Q: The target is a core-binding (CB) domain-containing protein from Bacillus: MDFKTWLKNEGKREQTIQVYVRSVRQFMEWLQISHERNWNPNEISAKVIHEWIHHMQTIEKVAKPTINKRIASLKVYWSYLIEQRIAIYDPTKKIKIKRISRLEDTPRWLNDMEQVKLLNLIRREENEWKRKRNMAMVRLMLQAGLRISEVVNLEI

The starting antibody Fv, with heavy (H:) and light (L:) chains each numbered sequentially, is: VH: QVQLVQSGAEVKKPGASVKVSCKASGYIFYPLIIHWVRQAPGQGLEWVGWINIDYNNTFYAQKFRGRVTMTRDTSISTAYMELSRLRSDDTAVYYCARYVIPDPGGGGWLDPWGRGTLVTVSS VL: QAVLTQPPSVSGAPGQRVTISCTGSSSNTVNFKFIHWYQQLPGTAPKLLIYENNKRPSGVPDRFSGSKSGTSASLAITGLQAEDEADYYCQSFGSNLLITVFGGGTQLTVL

Backbone model:
């Protein structure tokens, strides 16, 4: 039974399933690039997962809530591997999900200079449809007084 | 330092079952994975299977599937191996051993080993 | 099926060097990334001798060494002593690491 079907049988909603499957795929892609070997779940240690977390923090600059979601997704994936008798042990068990400080996650409004910089970045987008969509979304959100976190999360 | 203490020798008749215990004592690293390995008189080591005591998942060598059952009692850090429908060629010393997960990963080794439990199957 | 092949016996005189080979059946059936070695003295349980191809646990003398090349591994014993007379087993895994595989064992005789 594959992971996606297993998640459906566990009663997970489709949106949640897509997050878990995507997060696991991102780990596998990183593992392939970083280690250049066929992956085997019984060769994965907590140290390898910590290397991925470090890579996301320092190279990709992934936001802490997204890193936590990806770690949680790996924990669910190893529960699946254990239940399917594919994995001997769970390397994610002792990996802690870091708490997000409210001070670090405090939303704020963009000042005038930040708004100019954001709009200039959007104007540099070469795809006309994407540029117009992004510009319209950001202008609407800024006029409605949306927080920086809300604006950032709406653009992929 | 982990020690594995096994139950005492057993004499059984063909067709019976035997249940061997393996208690882990001392400082125990999580997860605790116990392998069972047997050795018939004058023969080499033969892997029977493993149990992860923490998740209660098991994996058995194909030769023993249908005759072996591995269980555990987490409250006393003890693994059990039960072998049914015994035959004379099941006469062996049955060892338990702790599987050490390597860091940073890969295939682990067995350390320590119990002293073994002699099971004799005779009519 | 995953098989590790060892010579049934080897011998050497005191002070000499002996080697014990361990060969996997194929890379498709044996995960030959890590090979471990065990010593079994007469009447005793096996004891870890070499782990992860070439590492010695505390208390194992440096005259025991391990090496690996491709699908073959070797245990070397130098300065052979009478106390080294024992059975030696290599160990690895099936391709997915769920299955543990032992070699058939090698009886070392000190002449």
């Amino acid at each position: 039974m594959d992971f996606k079907t297993w998640l459906k049988n566990e009663g997970k909603r489709e949106q949640t399933i897509q997050v878990y499957v995507r997060s696991v795929r991102q780990f596998m892609e990183w593992l392939q690039i970083s280690h250049e070997r066929n992956w085997n779940p019984n060769e994965i240690s907590a140290k390898v997962i910590h290397e991925w977390i470090h890579h996301m923090q320092t190279i990709e600059k992934v936001a802490k809530p997204t890193i936590n979601k990806r770690i949680a997704s790996l924990k669910v994936y190893w529960s699946y591997l254990i239940e399917q008798r594919i994995a001997i042990y769970d390397p994610t068990k002792k990996i802690k999900i870091k708490r997000i400080s409210r001070l670090e996650d405090t939303p704020r409004w963009l000042n005038d200079m930040e708004q100019v910089k954001l709009l200039n970045l959007i104007r540099r987008e070469e795809n006309e449809w994407k540029r117009k969509r992004n510009m319209a979304m950001v202008r609407l959100m800024l006029q409605a007084g949306l927080r920086i976190s809300e604006v950032v999360n709406l653009e992929i | 330092q982990v020690q594995l203490v096994q139950s005492g020798a057993e004499v059984k008749k063909p067709g019976a079952s035997v249940k061997v215990s393996c208690k882990a004592s001392g400082y125990i690293f999580y997860p605790l994975i116990i392998h069972w390995v047997r050795q018939a008189p004058g023969q080499g080591l033969e892997w029977v299977g493993w149990i992860n005591i923490d998740y209660n998942n098991t994996f058995y060598a194909q030769k023993f599937r249908g005759r072996v059952t591995m269980t555990r009692d987490t409250s006393i850090s003890t693994a059990y191996m039960e072998l049914s429908r015994l035959r004379s060629d099941d006469t062996a010393v049955y060892y338990c051993a702790r599987y050490v997960i390597p860091d940073p990963g890969g295939g682990g080794w067995l350390d320590p080993w119990g002293r073994g439990t002699l099971v004799t199957v005779s009519s | 099926q995953a098989v590790l092949t060892q010579p049934p016996s080897v011998s050497g005189a005191p002070g000499q060097r002996v080697t014990i080979s361990c060969t996997g059946s194929s890379s498709n059936t044996v995960n030959f990334k890590f090979i471990h070695w065990y010593q079994q003295l007469p009447g005793t349980a096996p004891k870890l001798l070499i782990y992860e191809n070439n590492k010695r646990p505390s208390g194992v003398p440096d005259r025991f060494s391990g090496s690996k090349s491709g699908t073959s591994a070797s245990l070397a014993i130098t300065g052979l002593q009478a106390e080294d007379e024992a059975d030696y087993y290599c160990q690895s895994f099936g391709s997915n690491l769920l299955i543990t595989v032992f070699g058939g064992g090698t009886q070392l005789t000190v002449l």

A: All structures and binding outcomes here are computed predictions, not assay measurements.

Q: H:Tyr55 in CDR-H2 rests against target Ile82 and Asp90. Briefly, what does H:Tyr55Arg do to binding?

A: It severely impairs predicted binding. No reliable pose emerges, so the reason is an inference: flexible, charged arginine probably cannot replace the ring's packing.

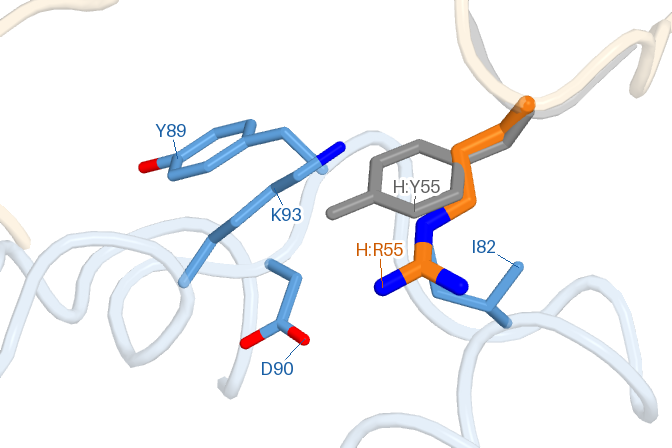
H:Tyr55Arg overlaid on the earlier pose, with the old side chain gray, the new one orange, and target Ile82, Tyr89, Asp90 and Lys93 blue. The close-ups each come from a single predicted structure, whose polar contacts are dashed; the discussion ignores those that don't recur across predictions.

Q: Nearby, H:Asn57 hydrogen-bonds to the backbone of target Ala87. True or false: H:Asn57Lys would boost affinity.

A: False; predicted affinity falls sharply, and the binder's placement becomes uncertain. Lysine is probably too long to make the short amide's bond.

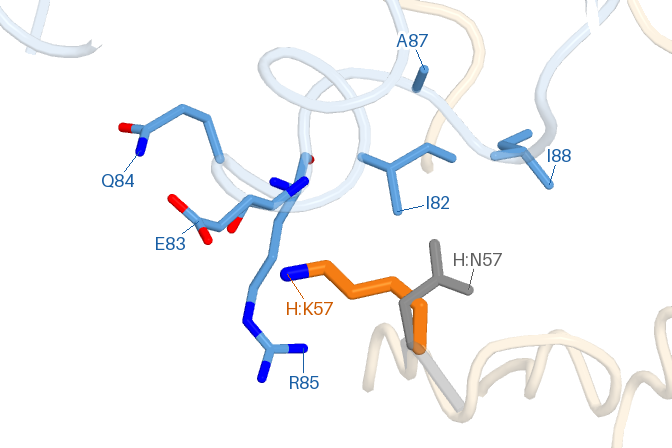
H:Asn57Lys overlaid on the earlier pose, with target residues including Arg85, Ala87 and Ile88.

Q: In CDR-L3, L:Ser95 has a backbone hydrogen bond with target Asn40. Does the L:Ser95Lys mutant hold on more tightly?

A: Seemingly not; its modelled grip stays similar, and the mutation is not kept. Lysine only grazes target Asn40, suggesting that the bond matters little.

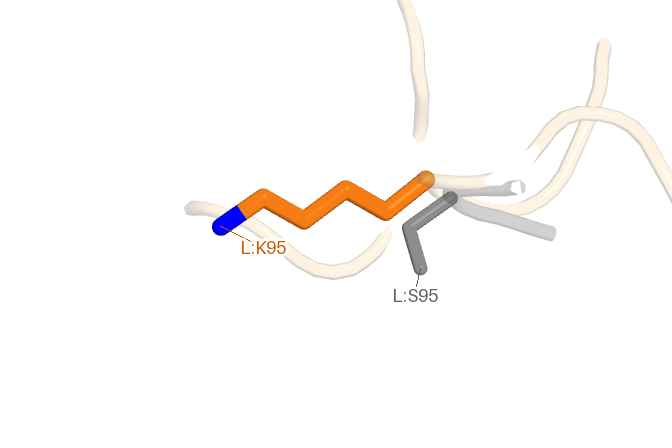
L:Ser95Lys, with no target residue near enough to draw.

Q: Next door, L:Asn96 has a backbone hydrogen bond with target Asn42. What is the effect of L:Asn96Pro?

A: Predicted binding is much weaker, with no dependable pose. Proline lacks a backbone NH and restricts the loop's shape, either of which could disrupt that bond.

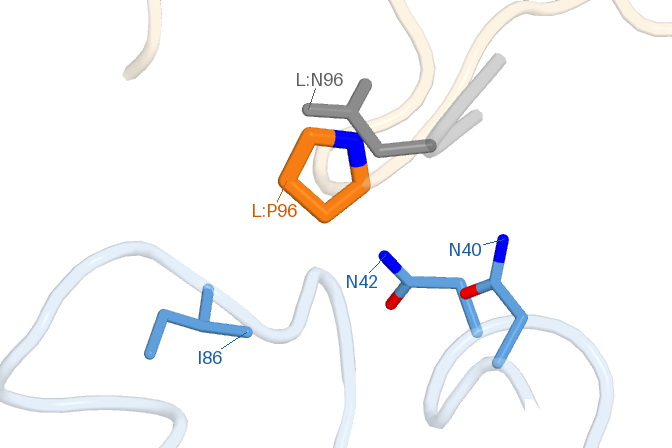
L:Asn96Pro overlaid on the earlier pose, with target Asn40, Asn42 and Ile86.

Q: H:Pro31 in CDR-H1 just brushes target Tyr89. True or false: H:Pro31Leu would raise affinity.

A: False; computed affinity drops steeply, and no clear binding arrangement emerges. So light a contact hardly explains this, though proline's rigidity may support the loop.

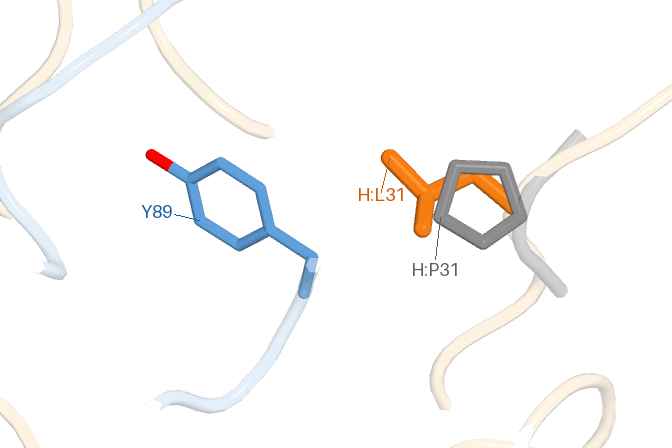
H:Pro31Leu beside target Tyr89.

Q: L:Phe34 in CDR-L1 has no lasting contact with the target. Does the L:Phe34Tyr mutant bind more tightly?

A: Seemingly yes; predicted binding improves, and it replaces the starting design as the current lead. The tyrosine lies against target Glu43 and hydrogen-bonds to it, while L:Asn31 loses its bond there. The added hydroxyl probably helps by offering the carboxylate a donor. Elsewhere, H:Gly106 gains a backbone-to-backbone bond with target Glu43, H:Asn57 bonds to the backbone of target Ile88, and H:Ile33 meets target Tyr89.

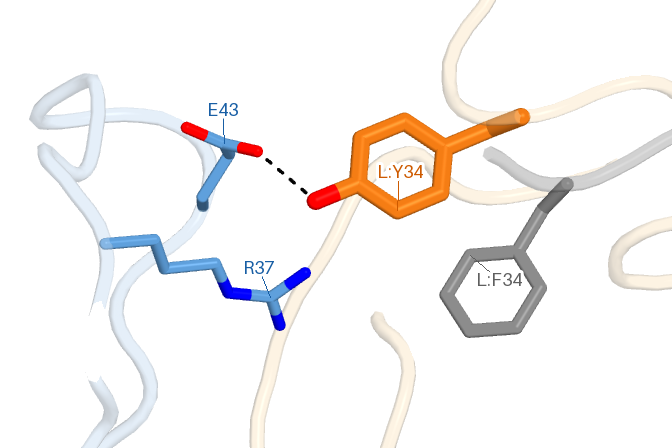
L:Phe34Tyr with target Arg37 and Glu43.

Q: H:Asp103 in CDR-H3 lies against target Lys47. In short, how does H:Asp103Glu affect binding?

A: It greatly impairs predicted binding, leaving no trustworthy pose. The charge is unchanged, so the extra length may fit poorly in this version of the loop.

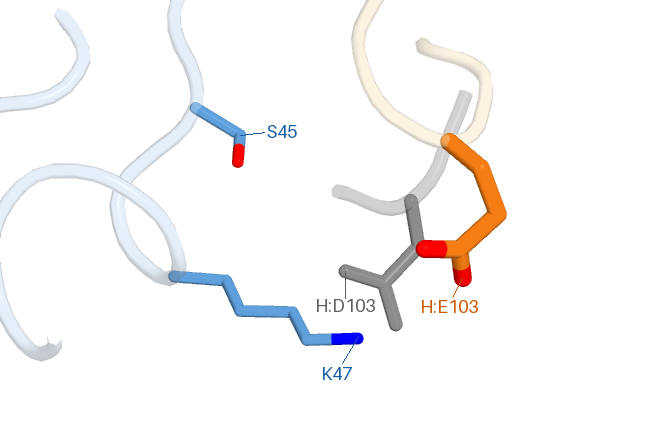
H:Asp103Glu with target Ser45 and Lys47.

Q: H:Pro104 touches target Lys47 and has a backbone hydrogen bond with target Ser45. True or false: H:Pro104Asp would boost affinity.

A: True, predicted affinity goes up, and this becomes the current lead. The aspartate only skims target Glu43, Ser45 and Val48. However, H:Asp103 takes up a backbone bond with target Ser45, and H:Tyr30 settles against target Lys93 and Lys94. H:Ile33 leaves target Tyr89, while target Glu43 loses its H:Gly106 bond and its salt bridge with L:Lys33. This mixed exchange doesn't clearly explain the gain; removing proline may let the loop rearrange.

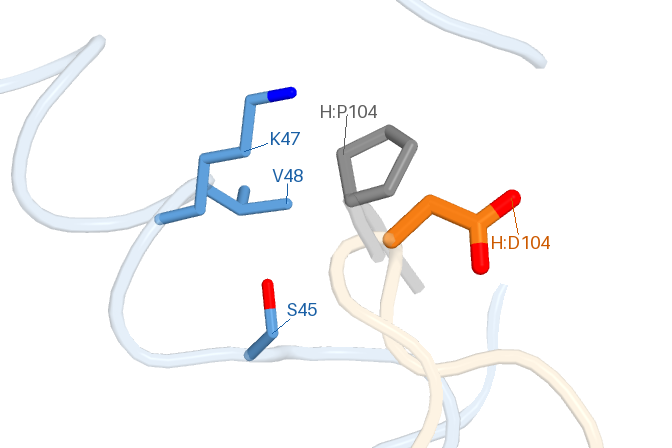
H:Pro104Asp with target Ser45, Lys47 and Val48.

Q: In the same loop, H:Ile101 presses against target Tyr89. Does the H:Ile101Gly mutant hold on more firmly?

A: Seemingly not; its modelled grip loosens greatly, and its position is uncertain. Glycine probably leaves the target's ring uncovered and makes the loop floppier.

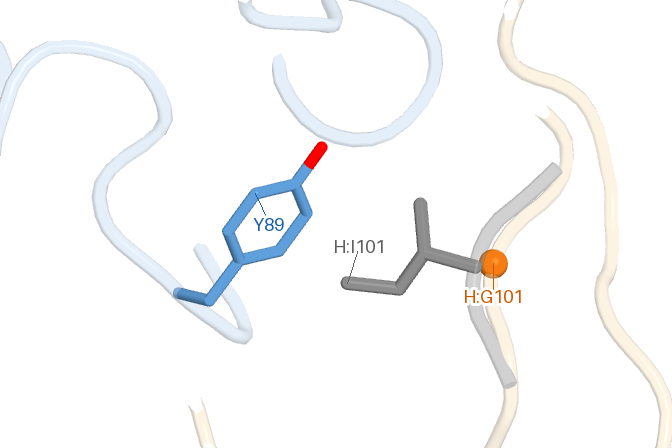
H:Ile101Gly overlaid on the earlier pose, with target Tyr89.

Q: H:Asp103 now has that backbone bond with target Ser45. Briefly, what does H:Asp103Glu do in the current lead?

A: It improves predicted binding and is carried forward. Glutamate keeps the bond and reaches target Lys47, which also forms a salt bridge with H:Asp104. H:Ile33 regains target Tyr89 and H:Gly106 its bond with target Glu43, although H:Tyr30 leaves target Lys94 and H:Pro31 leaves target Tyr89. The same mutation is predicted to hurt beside H:Pro104, so the longer side chain probably needs the loop shape that H:Asp104 allows.

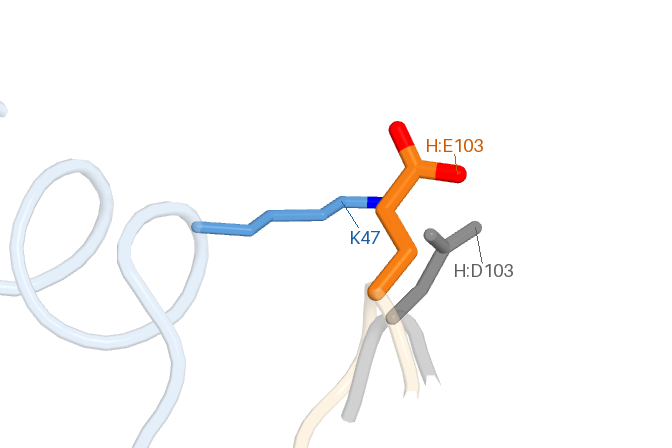
H:Asp103Glu beside target Lys47.

Q: H:Phe29 in CDR-H1 makes no consistent target contact. True or false: H:Phe29Asp would increase affinity.

A: False; computed affinity stays about level, so the current lead stands. Aspartate forms a salt bridge with target Lys94, but the cost of shedding water or losing the ring may cancel the benefit.

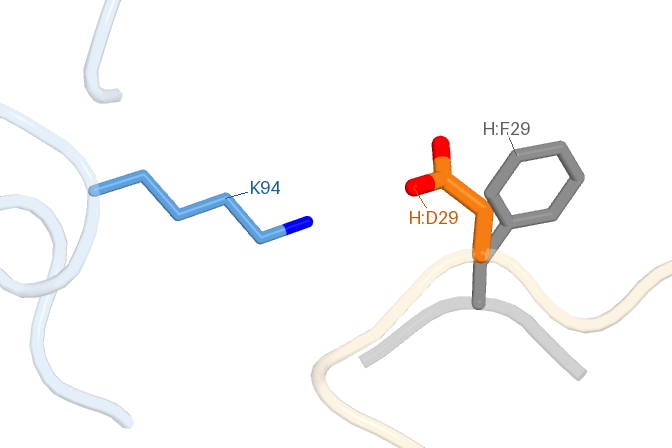
H:Phe29Asp beside target Lys94.

Q: H:Ile101 still sits against target Tyr89. Does the H:Ile101Leu mutant grip more tightly?

A: Seemingly not; its predicted grip loosens. Leucine keeps that contact, H:Pro31 joins it, and H:Tyr30 touches target Lys94 and bonds to the backbone of target Asp90. But L:Tyr34 loses its hydrogen bonds to target Arg37 and Glu43, along with its packing against the latter. Taken with the glycine mutant, this suggests that isoleucine's shape matters as well as its bulk.

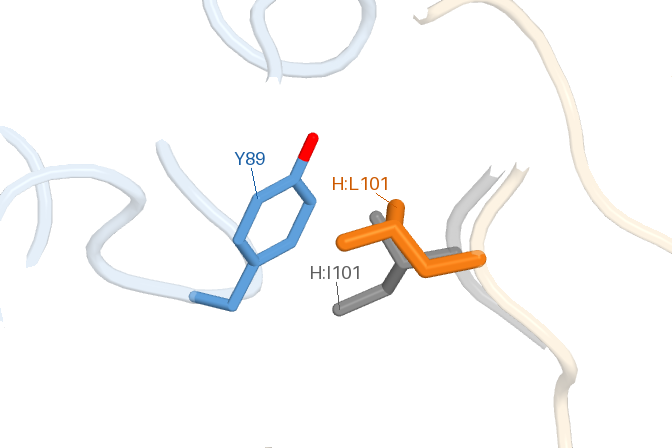
H:Ile101Leu beside target Tyr89.

Q: H:Trp50 in CDR-H2 leans on target Ile88. In brief, what does H:Trp50Tyr do to binding?

A: It badly impairs modelled binding. Tyrosine still meets target Ile88, but the pose shifts and L:Tyr34 loses its bond to target Arg37. The larger indole probably helps seat the whole antibody.

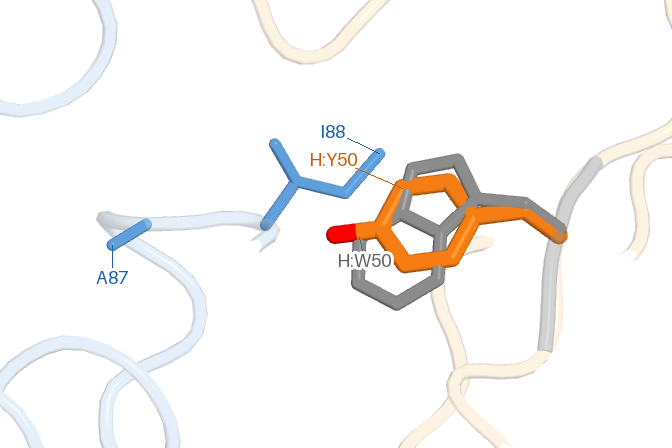
H:Trp50Tyr, with the old binder overlaid on the new pose, beside target Ala87 and Ile88.

Q: H:Gly106 in CDR-H3 bonds backbone to backbone with target Glu43. True or false: H:Gly106His would boost affinity.

A: False; predicted affinity plunges. Histidine scarcely contacts target Glu43, L:Lys33 loses the salt bridge it makes there again in the current lead, and L:Tyr34 loses its bonds to target Arg37 and Glu43. There may be no room for a side chain.

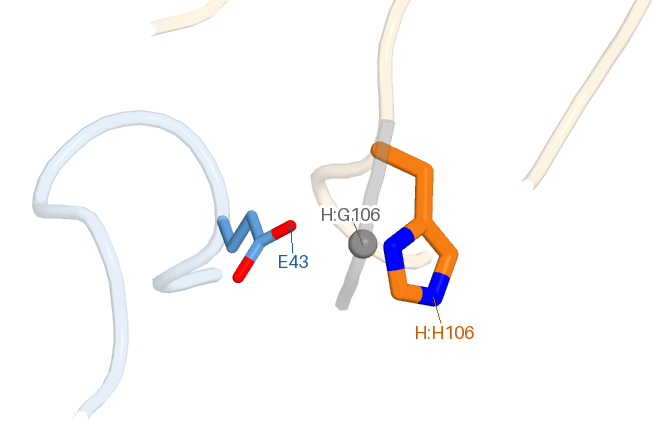
H:Gly106His beside target Glu43.

Q: Starting from that same backbone-bonded glycine, does the H:Gly106Asp mutant hold on more tightly?

A: Seemingly not; its computed grip is far looser. Aspartate forms a salt bridge with target Arg37 but sits near the like charge of target Glu43. H:Tyr55 gains contact with target Tyr89, yet the same L:Lys33 and L:Tyr34 bonds disappear. Repulsion may contribute, but both replacements point to a need for glycine's small size or flexibility.

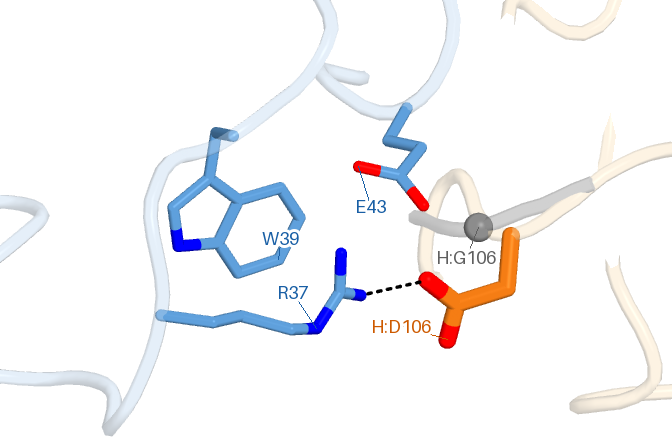
H:Gly106Asp with target Arg37, Trp39 and Glu43.

Q: Which design comes out best overall?

A: The one carrying L:Phe34Tyr, H:Pro104Asp and H:Asp103Glu. It is predicted to bind far better than the start, with a confidently modelled interface: VH: QVQLVQSGAEVKKPGASVKVSCKASGYIFYPLIIHWVRQAPGQGLEWVGWINIDYNNTFYAQKFRGRVTMTRDTSISTAYMELSRLRSDDTAVYYCARYVIPEDGGGGWLDPWGRGTLVTVSS VL: QAVLTQPPSVSGAPGQRVTISCTGSSSNTVNFKYIHWYQQLPGTAPKLLIYENNKRPSGVPDRFSGSKSGTSASLAITGLQAEDEADYYCQSFGSNLLITVFGGGTQLTVL

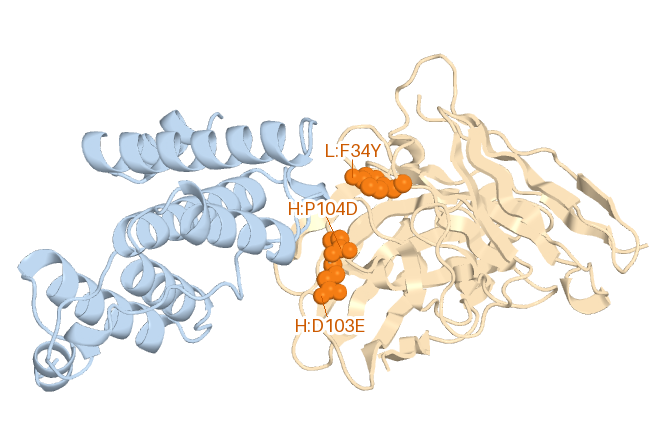
The final complex, with the target pale blue, the binder pale orange and side chains that differ from the start as orange spheres.

Q: What does this target want from a binder?

A: Around target Ile88 and Tyr89, the predictions favor closely fitted hydrophobic side chains: H:Trp50, H:Ile101, H:Ile33 and L:Leu98. Beside them, aromatic H:Tyr55 covers target Ile82, and the short amides H:Asn52 and H:Asn57 bond to the target's backbone.

Near target Ser45 and Lys47, they favor the acidic pair H:Glu103 and H:Asp104. Target Glu43 is best met by the L:Tyr34 hydroxyl, positive L:Lys33 and the bare backbone of H:Gly106, with L:Asn96 and L:Leu97 against target Asn42.

They disfavor long positive side chains at H:55 and H:57, a smaller ring at H:50, proline at L:96, glutamate at H:103 beside H:Pro104, and replacing H:Pro31, H:Ile101 or H:Gly106. A new salt bridge alone is no assurance of better predicted binding.